# A helical minibinder on a Legionella opacity-family protein

The surface covered by the binder was a run of neighbouring strands, rich in hydrophobic side chains and glycines, with a polar loop at one edge. It belongs to a Legionella protein of the family of opacity proteins and related surface antigens. The binder, 63 residues long, laid two helices against it.

Target: MYKTTILLASSIGFLLSGSSLASSRDGVYGGIGLGGVSDSYSFRLNNLSTGGAFSKKPTEKSFLGGLFLGYGATNDLGFYLAGEIGTYLPRRSTTVNGVAGIYPGIPTFNDRLRVKDLVTFDLLPGYRFNETWLLYVRTGLSFSQLSFYQPATTVPTIDETENKVGGRIGLGLNYALTNNVGIGLDYFYTHYQELNTNQFGIDTNQKLSSNYLGISALYTI

Starting binder: DEEILRLIYLFFQDALKKYIEELAKDGDDDDAKIFYYVYIFLQIFFVIFFYGSELRRRRRRRR

In silico complex, binder last:
Amino acid sequence: MYKTTILLASSIGFLLSGSSLASSRDGVYGGIGLGGVSDSYSFRLNNLSTGGAFSKKPTEKSFLGGLFLGYGATNDLGFYLAGEIGTYLPRRSTTVNGVAGIYPGIPTFNDRLRVKDLVTFDLLPGYRFNETWLLYVRTGLSFSQLSFYQPATTVPTIDETENKVGGRIGLGLNYALTNNVGIGLDYFYTHYQELNTNQFGIDTNQKLSSNYLGISALYTI
Amino acid sequence: DEEILRLIYLFFQDALKKYIEELAKDGDDDDAKIFYYVYIFLQIFFVIFFYGSELRRRRRRRR
């Protein structure tokens, strides 16, 4: 252990001991999160001309990062409330490989299902047990883009992107490292509005629900 | 300050109610029910949260 490392650790310890209970994490804050997301799709495809049908329920697991900005306050009884706006990256996708029937000669296709969480808006009602620990419920809405892309093989290309709203519910735990710096563990579930399209006599239905678990770091001004 | 949070809460409450109504129209009753329970929880939390803030304001007025 080198002198620089010991000095930094001592500085962090000093900052923690100087914390004020009433104001340590009240106010404007910003931060980042990083975690894993599991996207559970339900996908159906109907060719109205032939009666052909296809369905699949792929699950795609990936990393997801987020940036957020919020404002929160604690009342006299220890209850906390914050409003938070965020954005999540990257756009997530999965490929669905399908055969449009059992019969020989029916074209195969590679469809892509995509989701991008453009903006999230959350309320974080919670309880501050002491100046260090905050437990909160996360509830909010995502304003997201869901898309369906089918590259042309034997039919015209289908490329459909729509703005959809997702409902968000979660739980989180925040640990104050200093008066200004905190780290957190955050879980949320998102249920998206369905994407329904009808192009070239083909009906598509795309349902998506997601589960996220990750860590965060935040700075309160 | 607390007024900012009150405004945020009111806008969010309305937006969440509309989302729940859209879920119910789409026949997604199980998820609509879950979000409705969250909506009720938020209403109760709102009363509790701002009651505590009101006690602080009343103490300041007495001084």

All structures and outcomes here were computed, and no affinity was measured. Each step mutated the parent, meaning the best design so far, and was compared with it. Residues numbered up to 63 are the binder's, and those with higher numbers are the target's.

## Step 1: A15Y and L16A

In the first helix, A15 grazed target L141, while L16 lightly touched T139 and L141. The pair of mutations was flagged as lowering predicted affinity, and the parent stayed. The variant could not be placed reliably. Tyrosine may have crowded the interface, or alanine may have removed useful support, but the two were not tested apart.

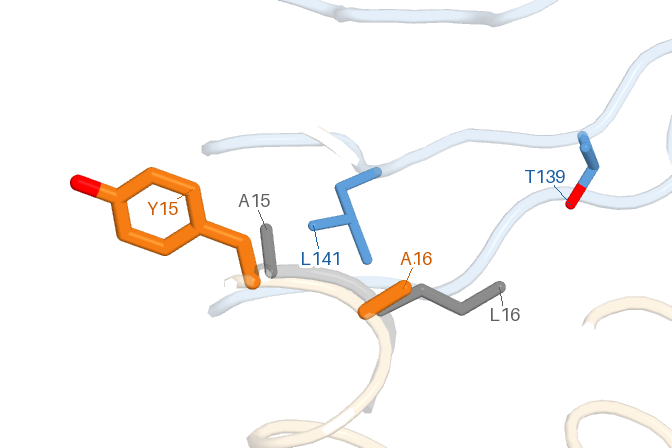
A15Y and L16A near target T139 and L141, laid onto the parent's pose, with old side chains gray, new ones orange and target residues blue. Dashes in these pictures mark polar contacts in a single prediction; a bond that most other predictions lack is treated as absent in the text.

## Step 2: F12N, Y19V and L42W

F12 lay against target F121, L123, T139 and G140. Y19 covered L141 and V165 to G167, hydrogen bonding to the backbone of G167 and H191. In the second helix, L42 met L123, P125 and T139.

By the model's reckoning, this variant was a far weaker binder, and it was discarded. No trustworthy pose emerged. Losing two rings while adding a bulky one elsewhere probably spoiled the fit, though no single mutation could be blamed.

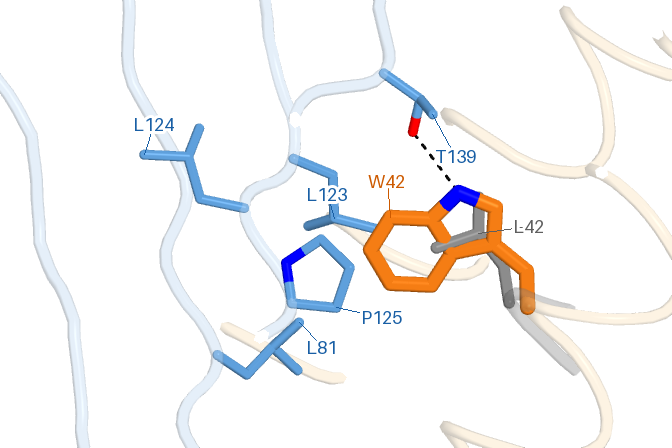
L42W beside target L81, L123, L124, P125 and T139.

## Step 3: F45M

The second helix's F45 rested on target F79, Y80, L81 and P125. The computed verdict on methionine was a loss, so F45 remained. The variant's pose was uncertain, but a flexible chain plausibly covered this hydrophobic patch less well than a flat ring.

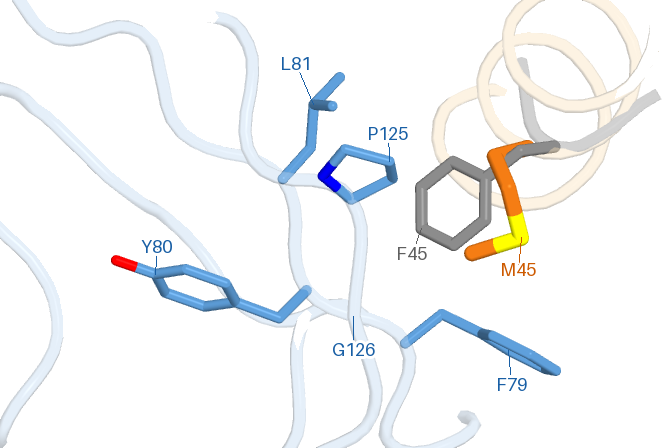
F45M among target F79, Y80, L81, P125 and G126.

## Step 4: Y19D and I34F

Y19 lay over target L141 and V165 to G167, and I34, in the second helix, only brushed I169. With both mutations, predicted binding dropped sharply, and neither was kept. No dependable pose was found. A charged aspartate on a largely nonpolar patch would be costly, although the added bulk at 34 may also have mattered.

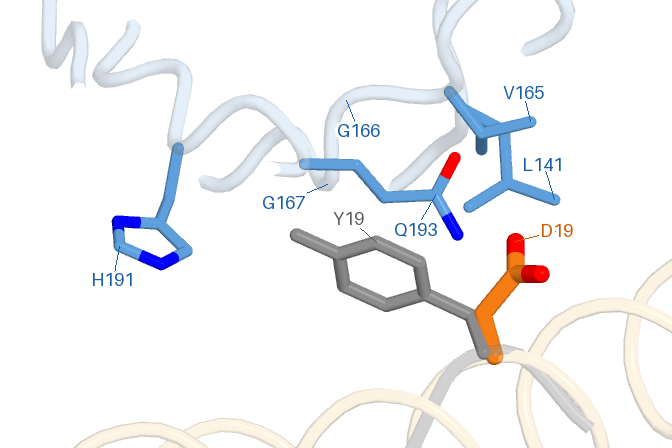
Y19D, laid onto the parent's pose, near target L141, V165 to G167, H191 and Q193.

## Step 5: F35M

F35, in the second helix, spanned target G167, R168, I169 and H191. Weaker binding was computed for F35M, and the parent was retained.

Methionine only grazed G167. Elsewhere, binder Y9 left L123, F41 left V137, and D31 lost its hydrogen bond to Y189. Glycine has no side chain and leaves a shallow hollow on a strand, which the ring had probably filled better.

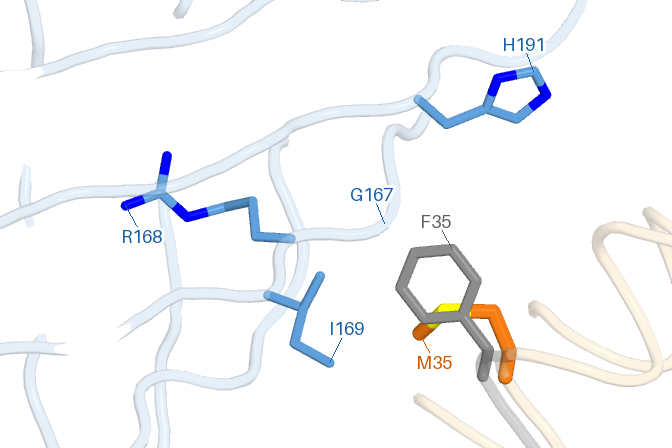
F35M opposite target G167, R168, I169 and H191.

## Step 6: F12Y

F12 made only packing contacts, with target F121, L123, T139 and G140. Carrying F12Y, the binder was predicted to be stronger, and it became the parent.

Tyrosine packed against L123, T139, G140 and L141, and hydrogen bonded to T139 and the backbone of G140. The added hydroxyl apparently found polar partners while the ring preserved hydrophobic cover. That seemed to outweigh contacts lost by binder L42, F45 and F49 with P125, Y80 and A73, respectively.

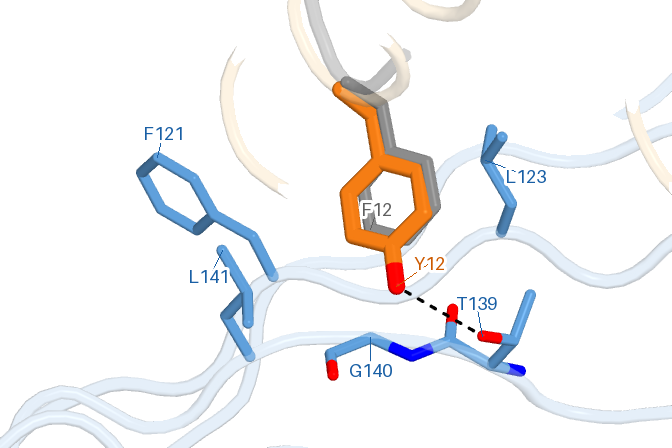
F12Y with target F121, L123, T139, G140 and L141.

## Step 7: Y12H and F49V

Y12 held its hydrogen bonds to target T139 and G140. Late in the second helix, F49 packed against N75, F79, Y80 and L81. The double mutant was flagged for lower predicted affinity and set aside.

Histidine contacted F121, D122, L123 and G140 and bonded to the T139 backbone, but did not reach L141. Valine kept the backbone hydrogen bond to N75 but packed only against F79. Either smaller side chain could have caused the decline, which fresh contacts from binder L42 and F46 did not offset.

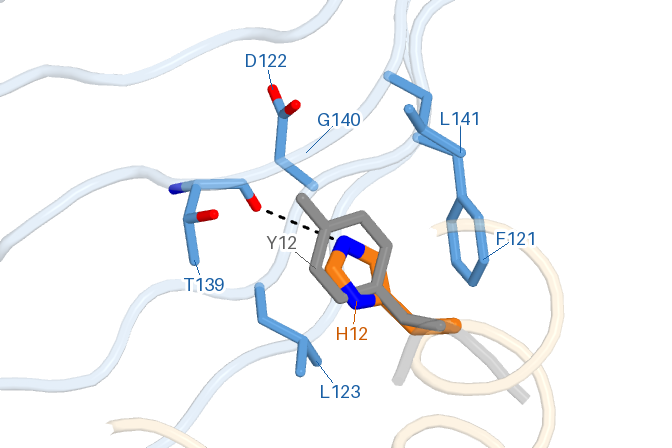
Y12H with target F121, D122, L123 and T139 to L141.

## Step 8: F35V

F35 still covered target G167 to I169 and H191. The model rated the valine variant a much weaker binder, so phenylalanine stayed. The pose was unreliable. Valine is short and less suited to helices, and probably could not span the patch.

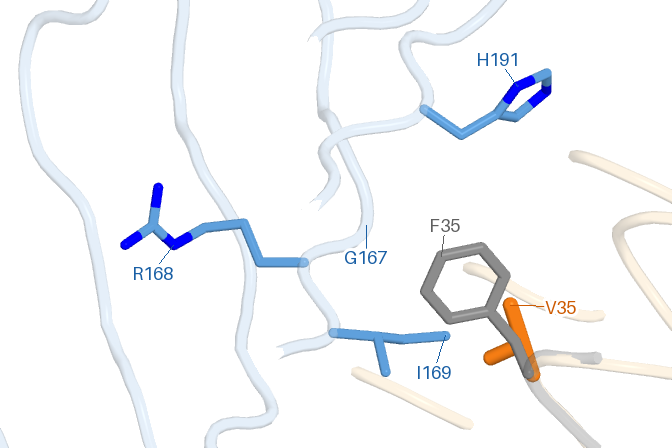
F35V, laid onto the parent's pose, opposite target G167 to I169 and H191.

## Step 9: S53P and R56Y

Toward the end of the second helix, S53 barely reached target N75, and R56 formed a salt bridge with D76 in the loop. The predicted verdict was a gain, and both mutations were carried forward.

Proline nestled against N75, D76 and L77, while tyrosine gave up the salt bridge and packed on L77. Binder F49 regained A73, although L5 lost L81, F41 lost V137 and L42 lost L123. Covering the loop's leucine may have been worth more than an exposed charge pair, but neither mutation was tested alone.

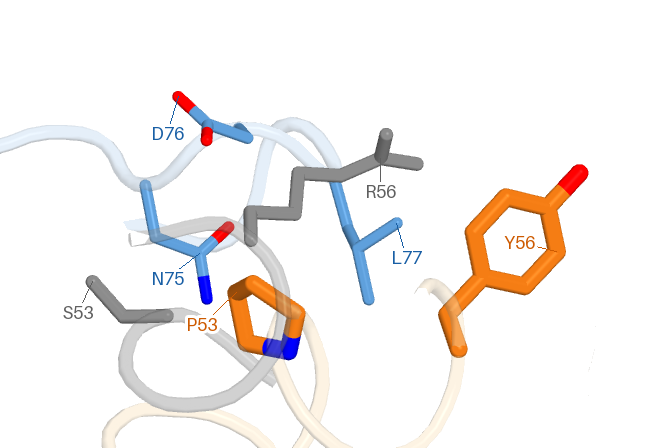
S53P and R56Y against target N75, D76 and L77.

## Step 10: L5S

Near the start of the first helix, L5 sat on target Y71 and A82. Given L5S, modelled binding fell steeply, and the parent stood. Serine made only glancing contact with Y71, A73 and L81, though binder L42 regained L123. It likely lacked the reach and hydrophobic surface to replace leucine.

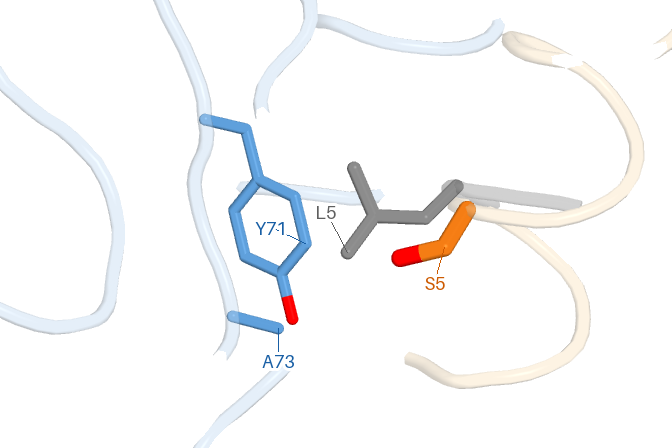
L5S near target Y71 and A73, with the old binder laid onto the new pose.

## Step 11: F35L

The ring of F35 lay across target G167, R168, I169 and H191. Far weaker binding was computed for leucine, which was rejected, and no pose could be trusted. Together with methionine and valine, this suggested that hydrophobicity was insufficient here without a broad, flat ring.

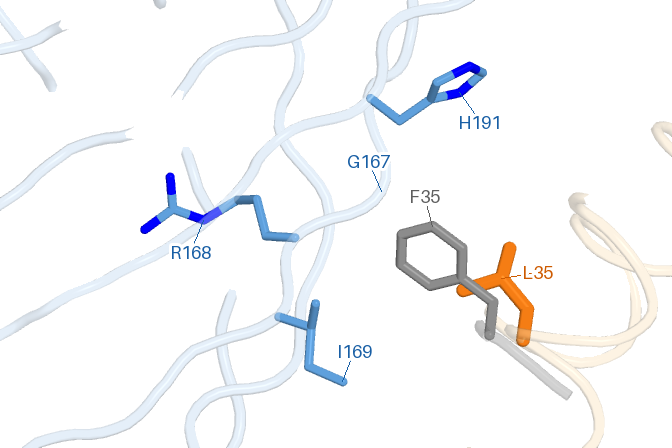
F35L facing target G167, R168, I169 and H191.

## Step 12: Y19F, E22D and I48L

Y19 combined packing with hydrogen bonds to the target backbone at G167 and H191. Nearby E22 grazed Q193, and I48, in the second helix, touched F79. Carrying all three mutations, the design was expected to bind more strongly and became the parent.

F19 kept the packing on L141 and V165 to G167 without the hydrogen bonds, and D22 still only skimmed Q193. L48 retained F79 and added a backbone hydrogen bond to N75, while binder D31 lost its bond to H191. The hydroxyl at 19 thus seemed dispensable, but the gain could not be assigned to one mutation.

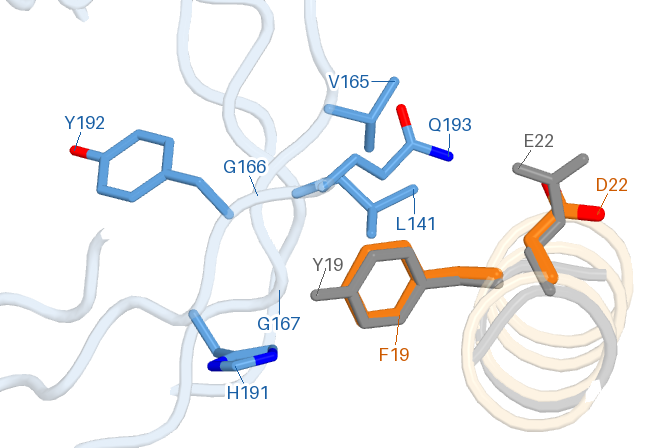
Y19F and E22D near target L141, V165 to G167 and H191 to Q193.

## Step 13: L5I and P53I

L5 contacted target Y71 and A82, and P53 sat against N75, D76 and L77. The pair was flagged for a large fall in predicted affinity and was not kept.

I5 met Y71 and L81 but not A82, and I53 scarcely touched N75. Among other shifts, binder Y9 lost L81, Y12 lost L141, and D31 moved its hydrogen bond from Y189 to H191. Poorer fit at either mutated site may have unsettled the interface.

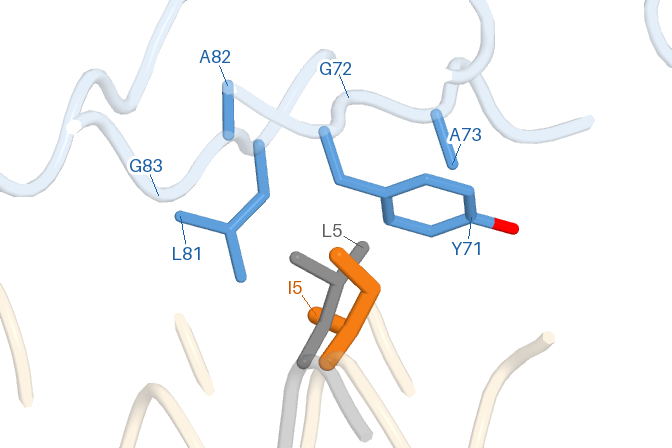
L5I beside target Y71 to A73 and L81 to G83.

## Step 14: Y9F

In the first helix, Y9 packed against target L81 and L123. By the model's estimate, Y9F bound about as well as the parent, which was kept. Phenylalanine touched the same leucines, suggesting that the hydroxyl contributed little. Binder L5 picked up A73 and L81, and L42 picked up L123, with no evident benefit.

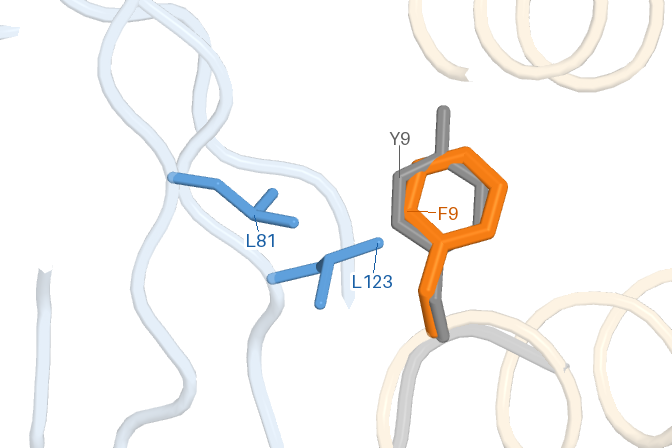
Y9F with target L81 and L123.

## Step 15: L5I

L5, resting on target Y71 and A82, was this time mutated alone. The computed verdict was a large loss, and leucine stayed. Isoleucine packed only against L81. Since serine had also fared badly, the site probably needed leucine's shape as well as its hydrophobicity. L5I could account for the result of step 13 by itself, leaving the effect of P53I unresolved.

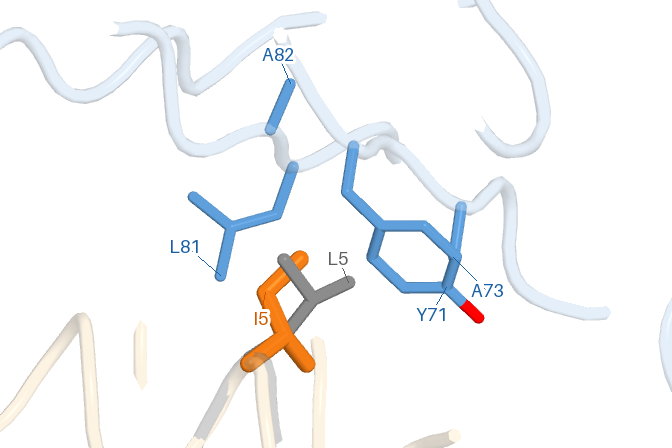
L5I near target Y71, A73, L81 and A82, with the old binder laid onto the new pose.

## The resulting design

The best design came from step 12 and carried F12Y, Y19F, E22D, I48L, S53P and R56Y. It was predicted to bind far better than the starting binder, with a confidently modelled interface.

Final binder: DEEILRLIYLFYQDALKKFIEDLAKDGDDDDAKIFYYVYIFLQIFFVLFFYGPELYRRRRRRR

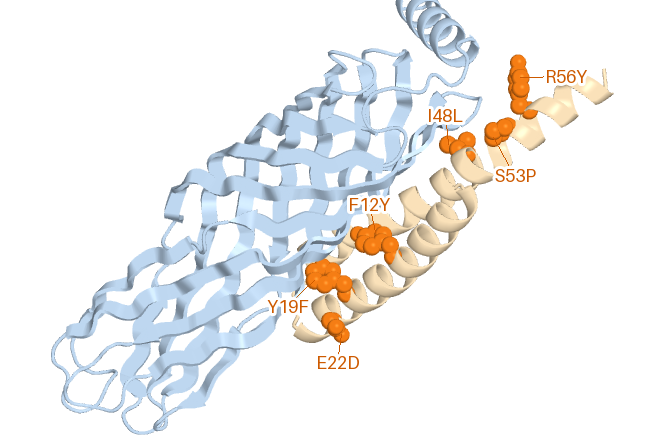
The whole final complex, with the target pale blue, the binder pale orange and side chains that differ from the start as orange spheres.

## What this target wants

The predictions favored aromatic rings laid across the strands. Single mutations supported phenylalanine at binder position 35, over target G167 to I169, and at 45, over F79, L81 and P125. They also supported tyrosine at 12, hydrogen bonding to T139 and G140, and leucine at 5, against Y71 and A82. Either tyrosine or phenylalanine served at 9.

Evidence from combined mutations was less specific. It favored keeping rings at 19 and 49, and placing P53 with Y56 against the loop around L77, where binder R57 supplied a salt bridge to D76 in the final model.

The predictions argued most clearly against aliphatic replacements for F35, methionine at 45, and serine or isoleucine at 5. Small or charged residues at 19 also looked risky, though they were only tried alongside other mutations.